# Antibody substitutions against an archaeal NUDIX protein

The target was a NUDIX domain-containing protein from Methanonatronarchaeia, possibly one domain of a longer chain. The binder was an antibody Fv, numbered here sequentially along each chain. All structures were computed models, and every binding outcome was a prediction drawn from them, with nothing measured.

Target sequence: MAKYTIIVCYRDNEFLLVYNPERGWEFPGGKIKENETPQKAAQREFKEETAYRPRSLKIIEKDREKSIFKAELGERTKQKSEYPIAFFRKLPENLSFPQKEYKKIIEKTKQRSKQNP

Starting design: VH: DVQLQESGPSLVKPSQTLSLTCSVTGDSISNGRWSWIRKFPGNRLEYMGFVQFNDETGYNPSLKSRISITRDTSKNQYYLDLNSVTTEDTATYYCANKSLEYWGQGTLVTVSA VL: DIVLTQSPATLSVTPGNSVSLSCRASQSVLNLLHWYQQKSHESPRLLIKYATTLNSGIPSRFSGSGSGTDFTLSINSVETEDFGMYFCQQLYGNIGTFGGGTKLEIK

The two are predicted to dock like this:
């Protein structure tokens, strides 16, 4: 069972990152709790960190360590977001993790599905 | 509460390596980023760099050839090594967490013959 | 490299008056800008997070505004304990650079 979840959320052609005050820019996500499905963890973490609901949440990859979801930006909640957020067409500087990890994740969400047109 | 404390020499000769230790209590350095900052006599602050989880580092380009920041998670300490110092490296050196909410007291290092 | 330009370099004020300090970035840093106070012989003290958020324990006479490239720290009714150096710092770039500082001194 995966230990943590990652959500790649798009708004149009831009992906959402959160700013972790102790690291840098990263995808929304976090540890999966005991007795919690990866999907529930993804919805909970995304809402807590961004103050938005994910829409069309779809699993892209799952292994022993992580579950990666793709989503579209849903409705704004009334809660205050835990982290600053921004939308990017290109990866910013000051990433929490090596840049190639982000590029690999983004590429996995961009297989040739037709949601673009 | 998080506390950071700098330790090391207060006087270093030109061309030598300045080596400082930051001891952290109240939090684990295994997570996040841990920074070194210095203040020059003219009250100018310079962000020197960081070490983070997985031992990745980021260094100010002005120092890149001379700086090394490392950590020892078993001691909950991280370190600054600044090679080939000159009198222009005389400053008060601070360690701080990434958000820079928690700072050490600072240690004045004088570089003098 | 992201350059932060603080102005004025020195600001003389009579206690009780209000002041504003400026920080301008060479490119947008979104709201990723912090303000610090540093008194003589002390470590920097975080005042304002993310351009506008008052840090815990900081008096409400301090406030921050701005986003993108232009930022302001305001001190309403300056008190004698407020004299010292003030720095802005951007957290957008990989290396979190500081501004050159504004010295707040008694008139």
């Amino acid at each position: 069972m995966a230990k943590y979840t990652i959500i790649v959320c798009y708004r149009d052609n831009e992906f959402l990152l959160v700013y972790n005050p102790e690291r840098g820019w990263e995808f929304p996500g976090g540890k999966i709790k005991e007795n919690e499905t990866p999907q529930k963890a993804a919805q909970r973490e995304f809402k807590e960190e961004t103050a938005y609901r994910p829409r069309s949440l779809k699993i892209i990859e799952k292994d022993r360590e992580k579950s990666i979801f793709k989503a579209e930006l849903g409705e704004r909640t009334k809660q205050k977001s835990e982290y600053p957020i921004a939308f990017f067409r290109k990866l910013p500087e000051n990433l929490s993790f090596p840049q190639k990890e982000y590029k690999k994740i983004i590429e996995k969400t961009k297989q040739r599905s037709k949601q673009n047109p | 509460d998080v506390q950071l404390q700098e330790s090391g020499p207060s006087l270093v000769k030109p061309s030598q390596t300045l080596s400082l230790t930051c001891s952290v209590t109240g939090d684990s350095i295994s997570n996040g980023r841990w920074s070194w900052i210095r203040k020059f006599p003219g009250n100018r602050l310079e962000y020197m760099g960081f070490v983070q989880f997985n031992d990745e580092t980021g260094y100010n380009p002005s120092l890149k050839s001379r700086i090394s920041i490392t950590r020892d998670t078993s001691k909950n300490q991280y370190y600054l090594d600044l090679n080939s110092v000159t009198t222009e490296d005389t400053a008060t050196y601070y360690c701080a967490n990434k958000s820079l909410e928690y700072w050490g007291q600072g240690t004045l290092v004088t570089v003098s013959a | 490299d992201i350059v932060l330009t603080q102005s004025p370099a020195t600001l003389s004020v009579t206690p009780g008056n209000s002041v504003s300090l400026s920080c301008r970035a060479s490119q947008s840093v979104l709201n990723l800008l912090h303000w610090y106070q540093q008194k003589s012989h002390e470590s920097p003290r975080l005042l304002i997070k993310y351009a506008t958020t008052l840090n815990s324990g900081i008096p409400s006479r301090f406030s921050g505004s701005g986003s993108g490239t232009d930022f302001t720290l305001s001190i309403n009714s300056v008190e004698t304990e407020d004299f010292g150096m003030y720095f802005c710092q951007q957290l957008y770039g990989n290396i979190g650079t500081f501004g050159g500082g504004t010295k707040l001194e008694i008139k």

The site comprised target strand residues Y19, R23, W25, A86 and F88, together with loop residues P21, E22, P84 and the stretch from P92 to P98. Each variant was built on the baseline, the best design up to that point, and compared with it.

## Contacts around target P21 and R23

Predicted binding after heavy-chain S99T with light-chain Y50K was much weaker. Heavy-chain S99 had packed against target P21 and hydrogen-bonded to E22, while light-chain Y50 lay against target Y19 and P84. The variant could not be placed reliably. Exchanging a ring for a flexible, charged chain may have cost packing, though the added threonine methyl could also have contributed.

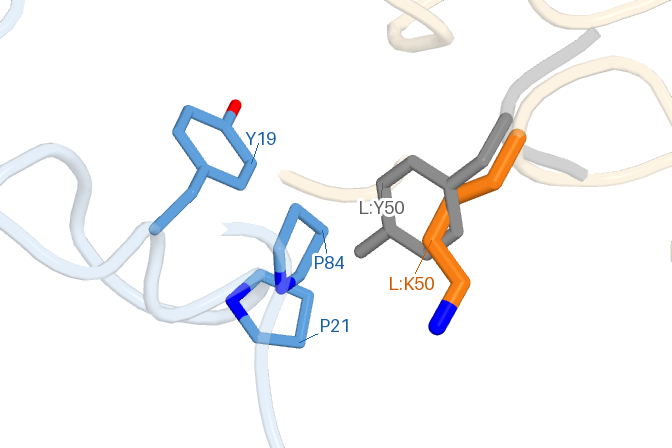
Light-chain Y50K beside target Y19, P21 and P84, with the old side chain gray, the new one orange and target residues blue. Dashes in these pictures mark polar contacts in a single prediction; a bond that most other predictions lack is treated as absent in the text.

Heavy-chain G32K with F53E was predicted to be affinity-reducing. Heavy-chain G32 had only grazed target E22 and R23, and heavy-chain F53 had packed against target R23 and F97. Both new charges had opposite charges nearby, yet no dependable pose emerged. Crowding at the glycine and loss of the phenyl ring were both plausible causes.

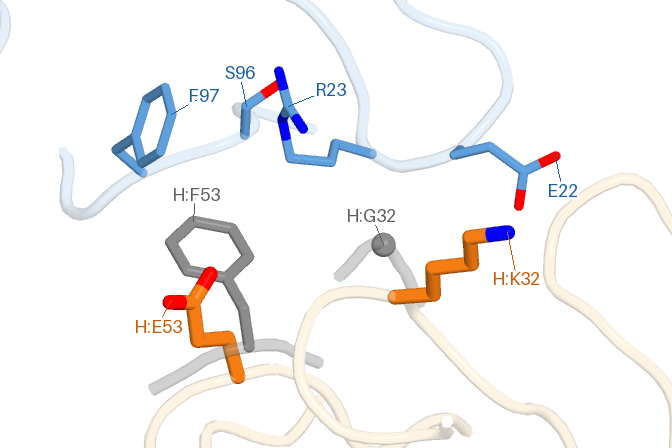
Heavy-chain G32K and F53E near target E22, R23, S96 and F97.

## Light-chain loops L3 and L1

Light-chain G93Q gave a far looser predicted binder than the baseline. The glycine backbone had hydrogen-bonded to target N94, and the variant's position was left uncertain. Glutamine could in principle make the same backbone bond, so the loop probably needed glycine's small size or its freedom to adopt unusual backbone angles.

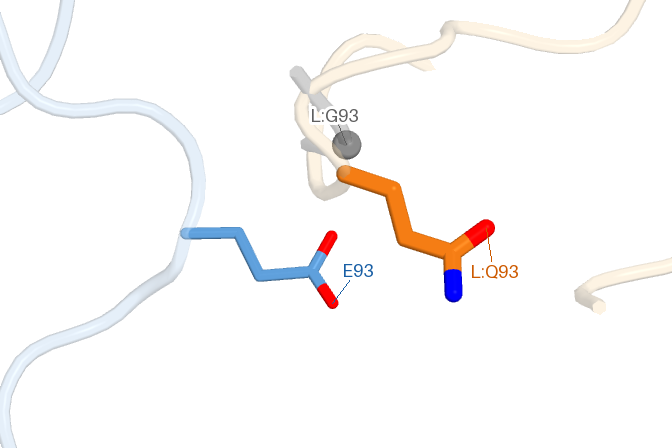
Light-chain G93Q near target E93.

Between the baseline and the light-chain L32D variant, the better predicted binder was the baseline, by a wide margin. The leucine had nestled against target Y19, W25 and P84, and the aspartate variant found no convincing fit. Those rings offered little to compensate a carboxylate for losing its water, which suggested that this position needed a nonpolar side chain.

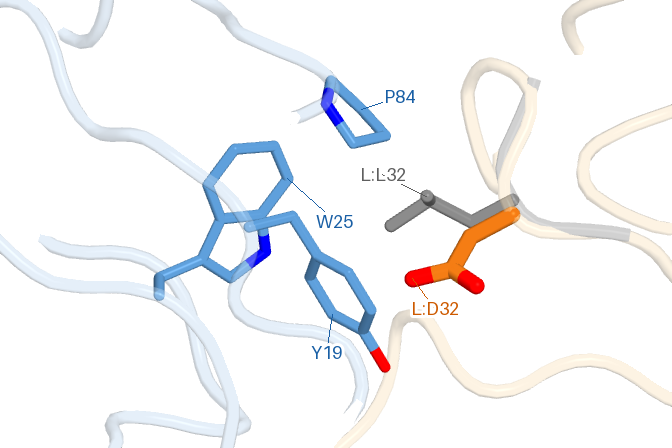
Light-chain L32D, laid onto the baseline pose, with target Y19, W25 and P84.

## CDR-H3 and the surrounding loops

Under heavy-chain K98G, interaction with the target was predicted to be favoured. The lysine had hydrogen-bonded to target Y19 and packed against E22, whereas glycine only brushed P21 and E22. Neighbouring heavy-chain S99 gained a backbone-to-backbone hydrogen bond with target P21, while light-chain G93 and N94 lost contacts with target N94. Removing the long side chain may have let CDR-H3 settle against the target backbone. This variant became the baseline.

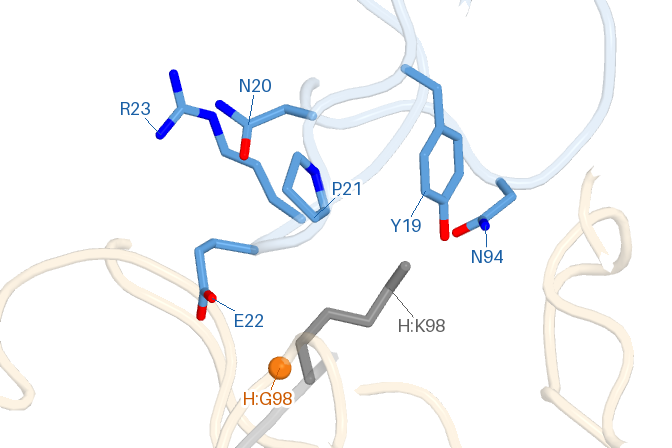
Heavy-chain K98G among target Y19, P21, E22, R23 and N94.

Heavy-chain F53L with N97Y fell far short of the baseline in predicted binding. Heavy-chain F53 had rested on target R23 and F97, heavy-chain N97 had scarcely reached target E22, and the variant yielded no trustworthy pose. Leucine lacked a flat aromatic face and tyrosine added considerable bulk, but their effects could not be separated.

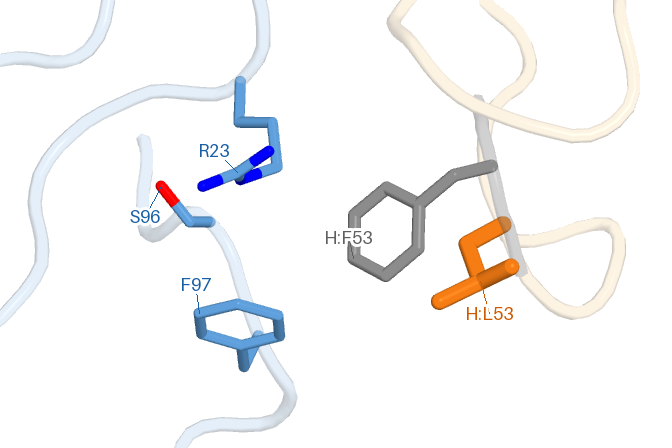
Heavy-chain F53L beside target R23, S96 and F97.

Binding after heavy-chain R33W with light-chain L91F was expected to be much weaker. Heavy-chain R33 had hydrogen-bonded to target N94 and to the backbones of E22, R23 and L95, while the light-chain L91 backbone bonded to target N94. The model could not settle on a placement. Tryptophan could hardly reproduce arginine's spread of hydrogen-bond donors, although the larger light-chain residue may also have interfered.

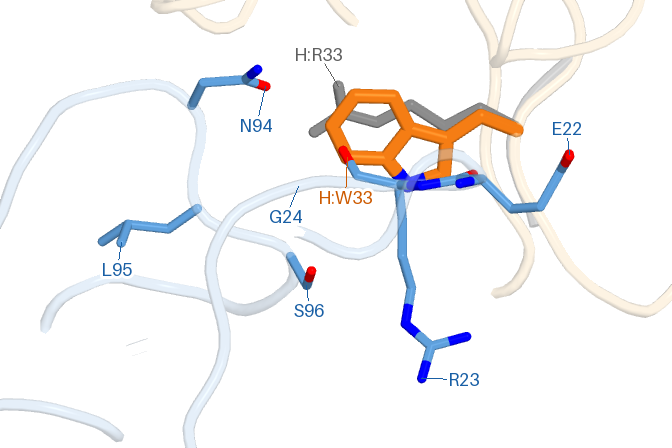
Heavy-chain R33W, laid onto the baseline pose, with target E22, R23, N94 and L95.

Light-chain Y50L was predicted to be strongly affinity-reducing. The tyrosine had packed against target Y19 and P84, and with leucine the binding arrangement became uncertain. As a lone substitution, this suggested that nonpolar character was insufficient here, and that tyrosine's flat ring or longer reach mattered.

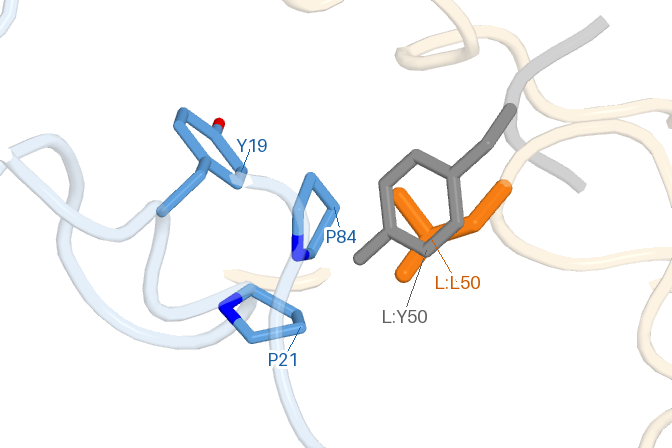
Light-chain Y50L beside target Y19, P21 and P84.

## The target's 21–25 segment

Heavy-chain G98R with light-chain Y50V produced a looser predicted binder than the baseline. Where glycine had made only glancing contact, heavy-chain R98 packed on target R23 and hydrogen-bonded to N94 and the backbones of R23 and L95. Heavy-chain R33, however, lost its contacts with target R23 and its backbone bond to E22, so the new arginine seemed to displace the existing one.

Light-chain V50 touched target P21 in place of Y19 and P84, and heavy-chain E101 came close to the like-charged target E22. New packing by heavy-chain F53 on target P98 and light-chain N31 on target P84 evidently did not compensate.

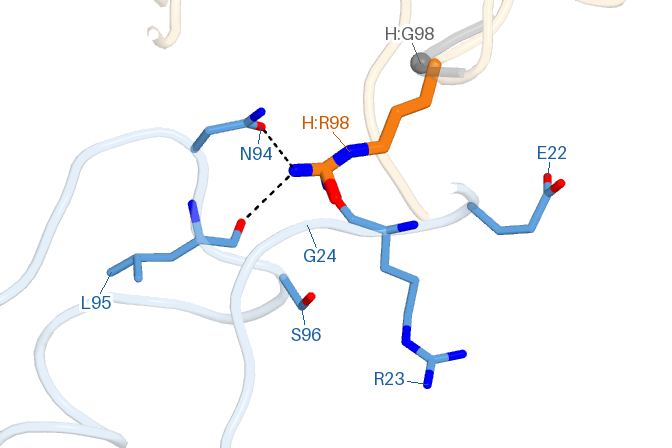
Heavy-chain G98R with target E22, R23, N94 and L95, the baseline binder laid onto the variant's pose.

Of the baseline and the variant carrying heavy-chain R33K and S99G, the models preferred the baseline. Lysine kept most of arginine's contacts but lost the bond to the target L95 backbone and the packing on E22. Glycine kept the backbone bond to target P21 but gave up serine's packing there and its hydrogen bond to E22.

Heavy-chain Q52 and E56 also lost contacts, and heavy-chain F53 shifted from target R23 toward S96 and P98. Although light-chain L91 gained packing on target Y19, the thinner hydrogen-bond network probably counted for more.

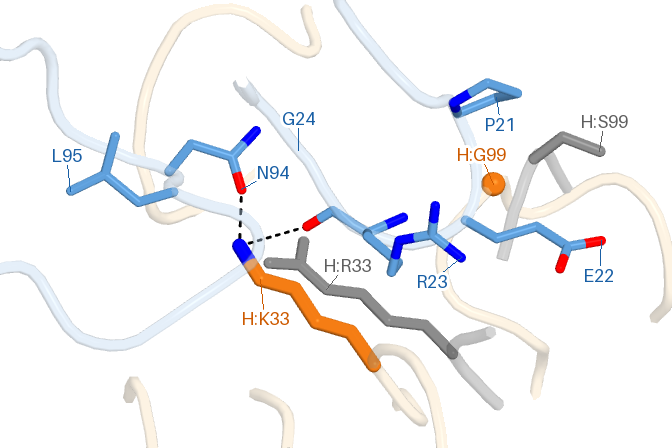
Heavy-chain R33K and S99G with target P21, E22, R23, N94 and L95.

With heavy-chain G32D, the modelled interaction was disfavoured. Glycine had barely met target E22, whereas aspartate formed a salt bridge with target R23 while pressing against the negatively charged E22. Heavy-chain F53 lost its packing on target R23, and light-chain N94 lost a hydrogen bond to the target N94 backbone. Repulsion and crowding may together have outweighed the salt bridge.

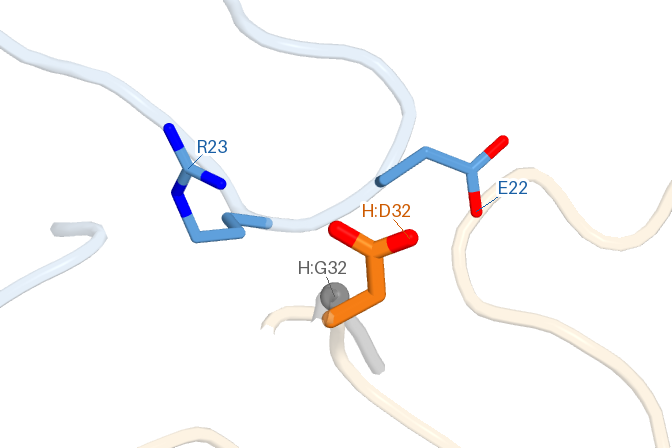
Heavy-chain G32D beside target E22 and R23.

Heavy-chain G98I with light-chain L30H was predicted to underperform the baseline severely. The glycine had sat lightly against target P21 and E22, and the leucine had packed on target W25. No reliable complex was obtained. A branched side chain could have crowded CDR-H3, and the more polar histidine could have suited the tryptophan surface poorly.

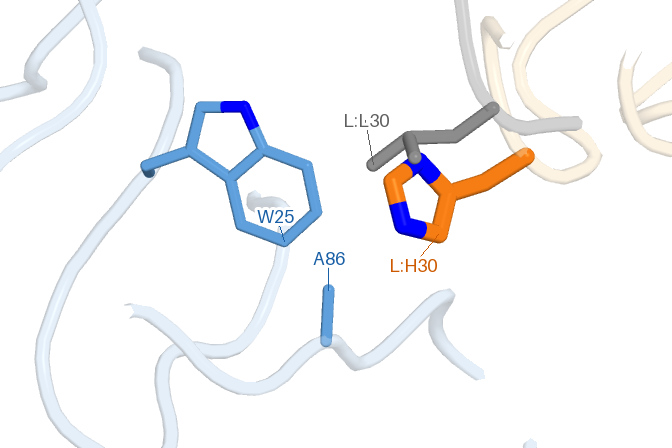
Light-chain L30H near target W25 and A86.

## Along the target's 92–98 loop

Predicted binding after heavy-chain E56S with light-chain N94L was stronger. Heavy-chain E56 had packed on target P98, whereas serine made no lasting contact. Light-chain N94 had packed on target E93 and hydrogen-bonded to the target N94 backbone. Leucine gave up that bond but packed against both residues, and light-chain G93 regained its backbone bond to target N94.

Better seating of CDR-L3 was one explanation, and removing an acidic side chain from the interface edge was another. Neither substitution was tested alone, and both were carried into the new baseline.

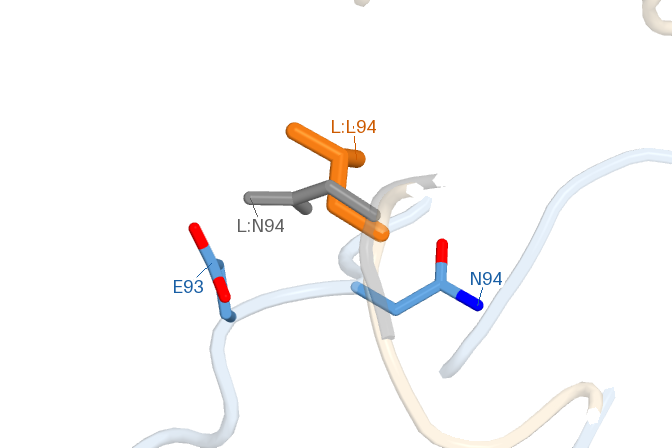
Light-chain N94L beside target E93 and N94.

Light-chain Y92F was predicted to be roughly affinity-neutral. Tyrosine had skimmed target W25, F88, P92 and N94, while phenylalanine packed against F88. The hydroxyl appeared dispensable, but the closer ring contact brought no clear gain, so the baseline kept tyrosine.

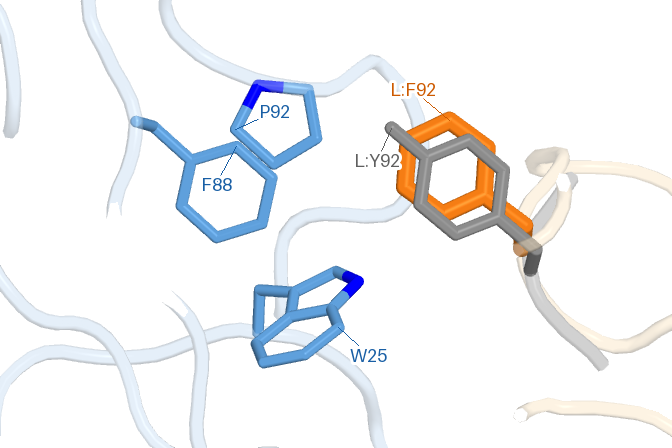
Light-chain Y92F among target W25, F88 and P92.

Heavy-chain N54L made the design a looser predicted binder than the baseline. Asparagine had just reached target P98, and leucine formed no persistent contact with the target. So small a change in contacts did not explain the loss, though an effect on the shape of CDR-H2 was possible.

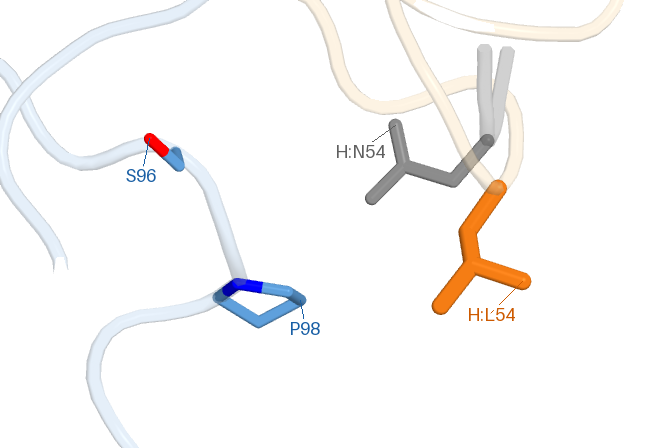
Heavy-chain N54L near target S96 and P98.

## CDR-H1

Between the baseline and heavy-chain G32Y, the prediction favoured the baseline. Tyrosine turned glycine's faint contact with target E22 into packing, without benefit. Basic, acidic and aromatic replacements had now all appeared in poorer variants, the lysine alongside another substitution. This pointed to limited room or a backbone preference for glycine, beyond any effect of charge.

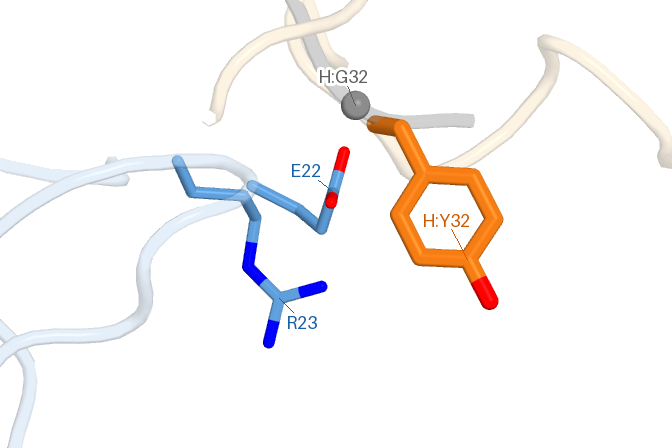
Heavy-chain G32Y beside target E22 and R23.

Under heavy-chain R33E, interaction with the target was predicted to be strongly disfavoured. Arginine's contacts with target E22, R23, N94 and L95 vanished, and the binder adopted a different pose in which the glutamate only grazed target R76. A carboxylate could not donate hydrogen bonds to backbone carbonyls and would probably be repelled by target E22.

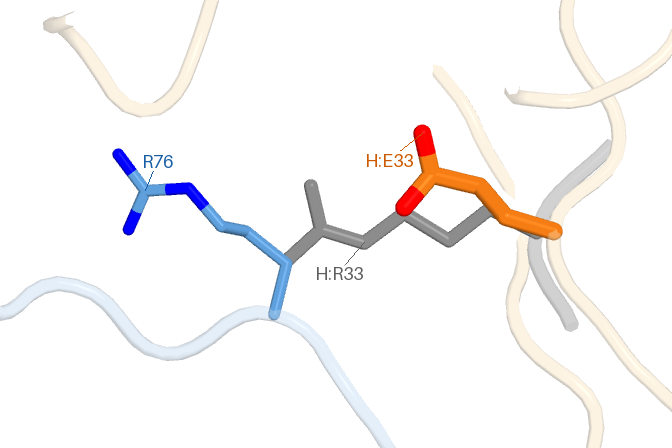
Heavy-chain R33E and target R76, with the baseline binder laid onto the variant's pose.

## The whole interface

The best design carried heavy-chain K98G and E56S and light-chain N94L. Its predicted binding was far better than that of the starting design, and its interface was modelled with moderate confidence.

Final design: VH: DVQLQESGPSLVKPSQTLSLTCSVTGDSISNGRWSWIRKFPGNRLEYMGFVQFNDSTGYNPSLKSRISITRDTSKNQYYLDLNSVTTEDTATYYCANGSLEYWGQGTLVTVSA VL: DIVLTQSPATLSVTPGNSVSLSCRASQSVLNLLHWYQQKSHESPRLLIKYATTLNSGIPSRFSGSGSGTDFTLSINSVETEDFGMYFCQQLYGLIGTFGGGTKLEIK

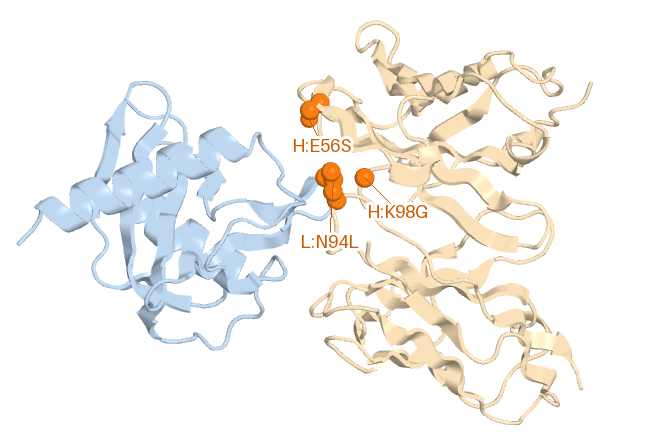
The final complex, with the target pale blue, the binder pale orange and side chains that differ from the start as orange spheres.

## What the target asked of a binder

The predictions favoured a hydrogen-bonded centre, with arginine at heavy-chain 33 linking target E22, R23, N94 and L95. They also favoured glycine at heavy-chain 32 and 98 and at light-chain 93. Heavy-chain S99 engaged target P21 and E22, heavy-chain Q52 bonded to the target S96 backbone, and heavy-chain F53 covered target R23 and F97. Of these three, Q52 was never varied and the others changed only in pairs.

On the target's Y19, W25 and P84 surface, the models favoured nonpolar leucine at light-chain 32 and aromatic tyrosine at light-chain 50, with light-chain L30 adding packing on W25. Light-chain L91 contributed through its backbone, and light-chain 92 accepted tyrosine or phenylalanine. Leucine at light-chain 94 and serine at heavy-chain 56 were supported as a pair.

The predictions argued against adding side chains at the three glycines, placing acidic groups beside target E22 or on the ring-rich patch, and replacing heavy-chain N54 with leucine. An extra salt bridge or packing contact was not enough by itself, and both improvements came with new or restored backbone hydrogen bonds.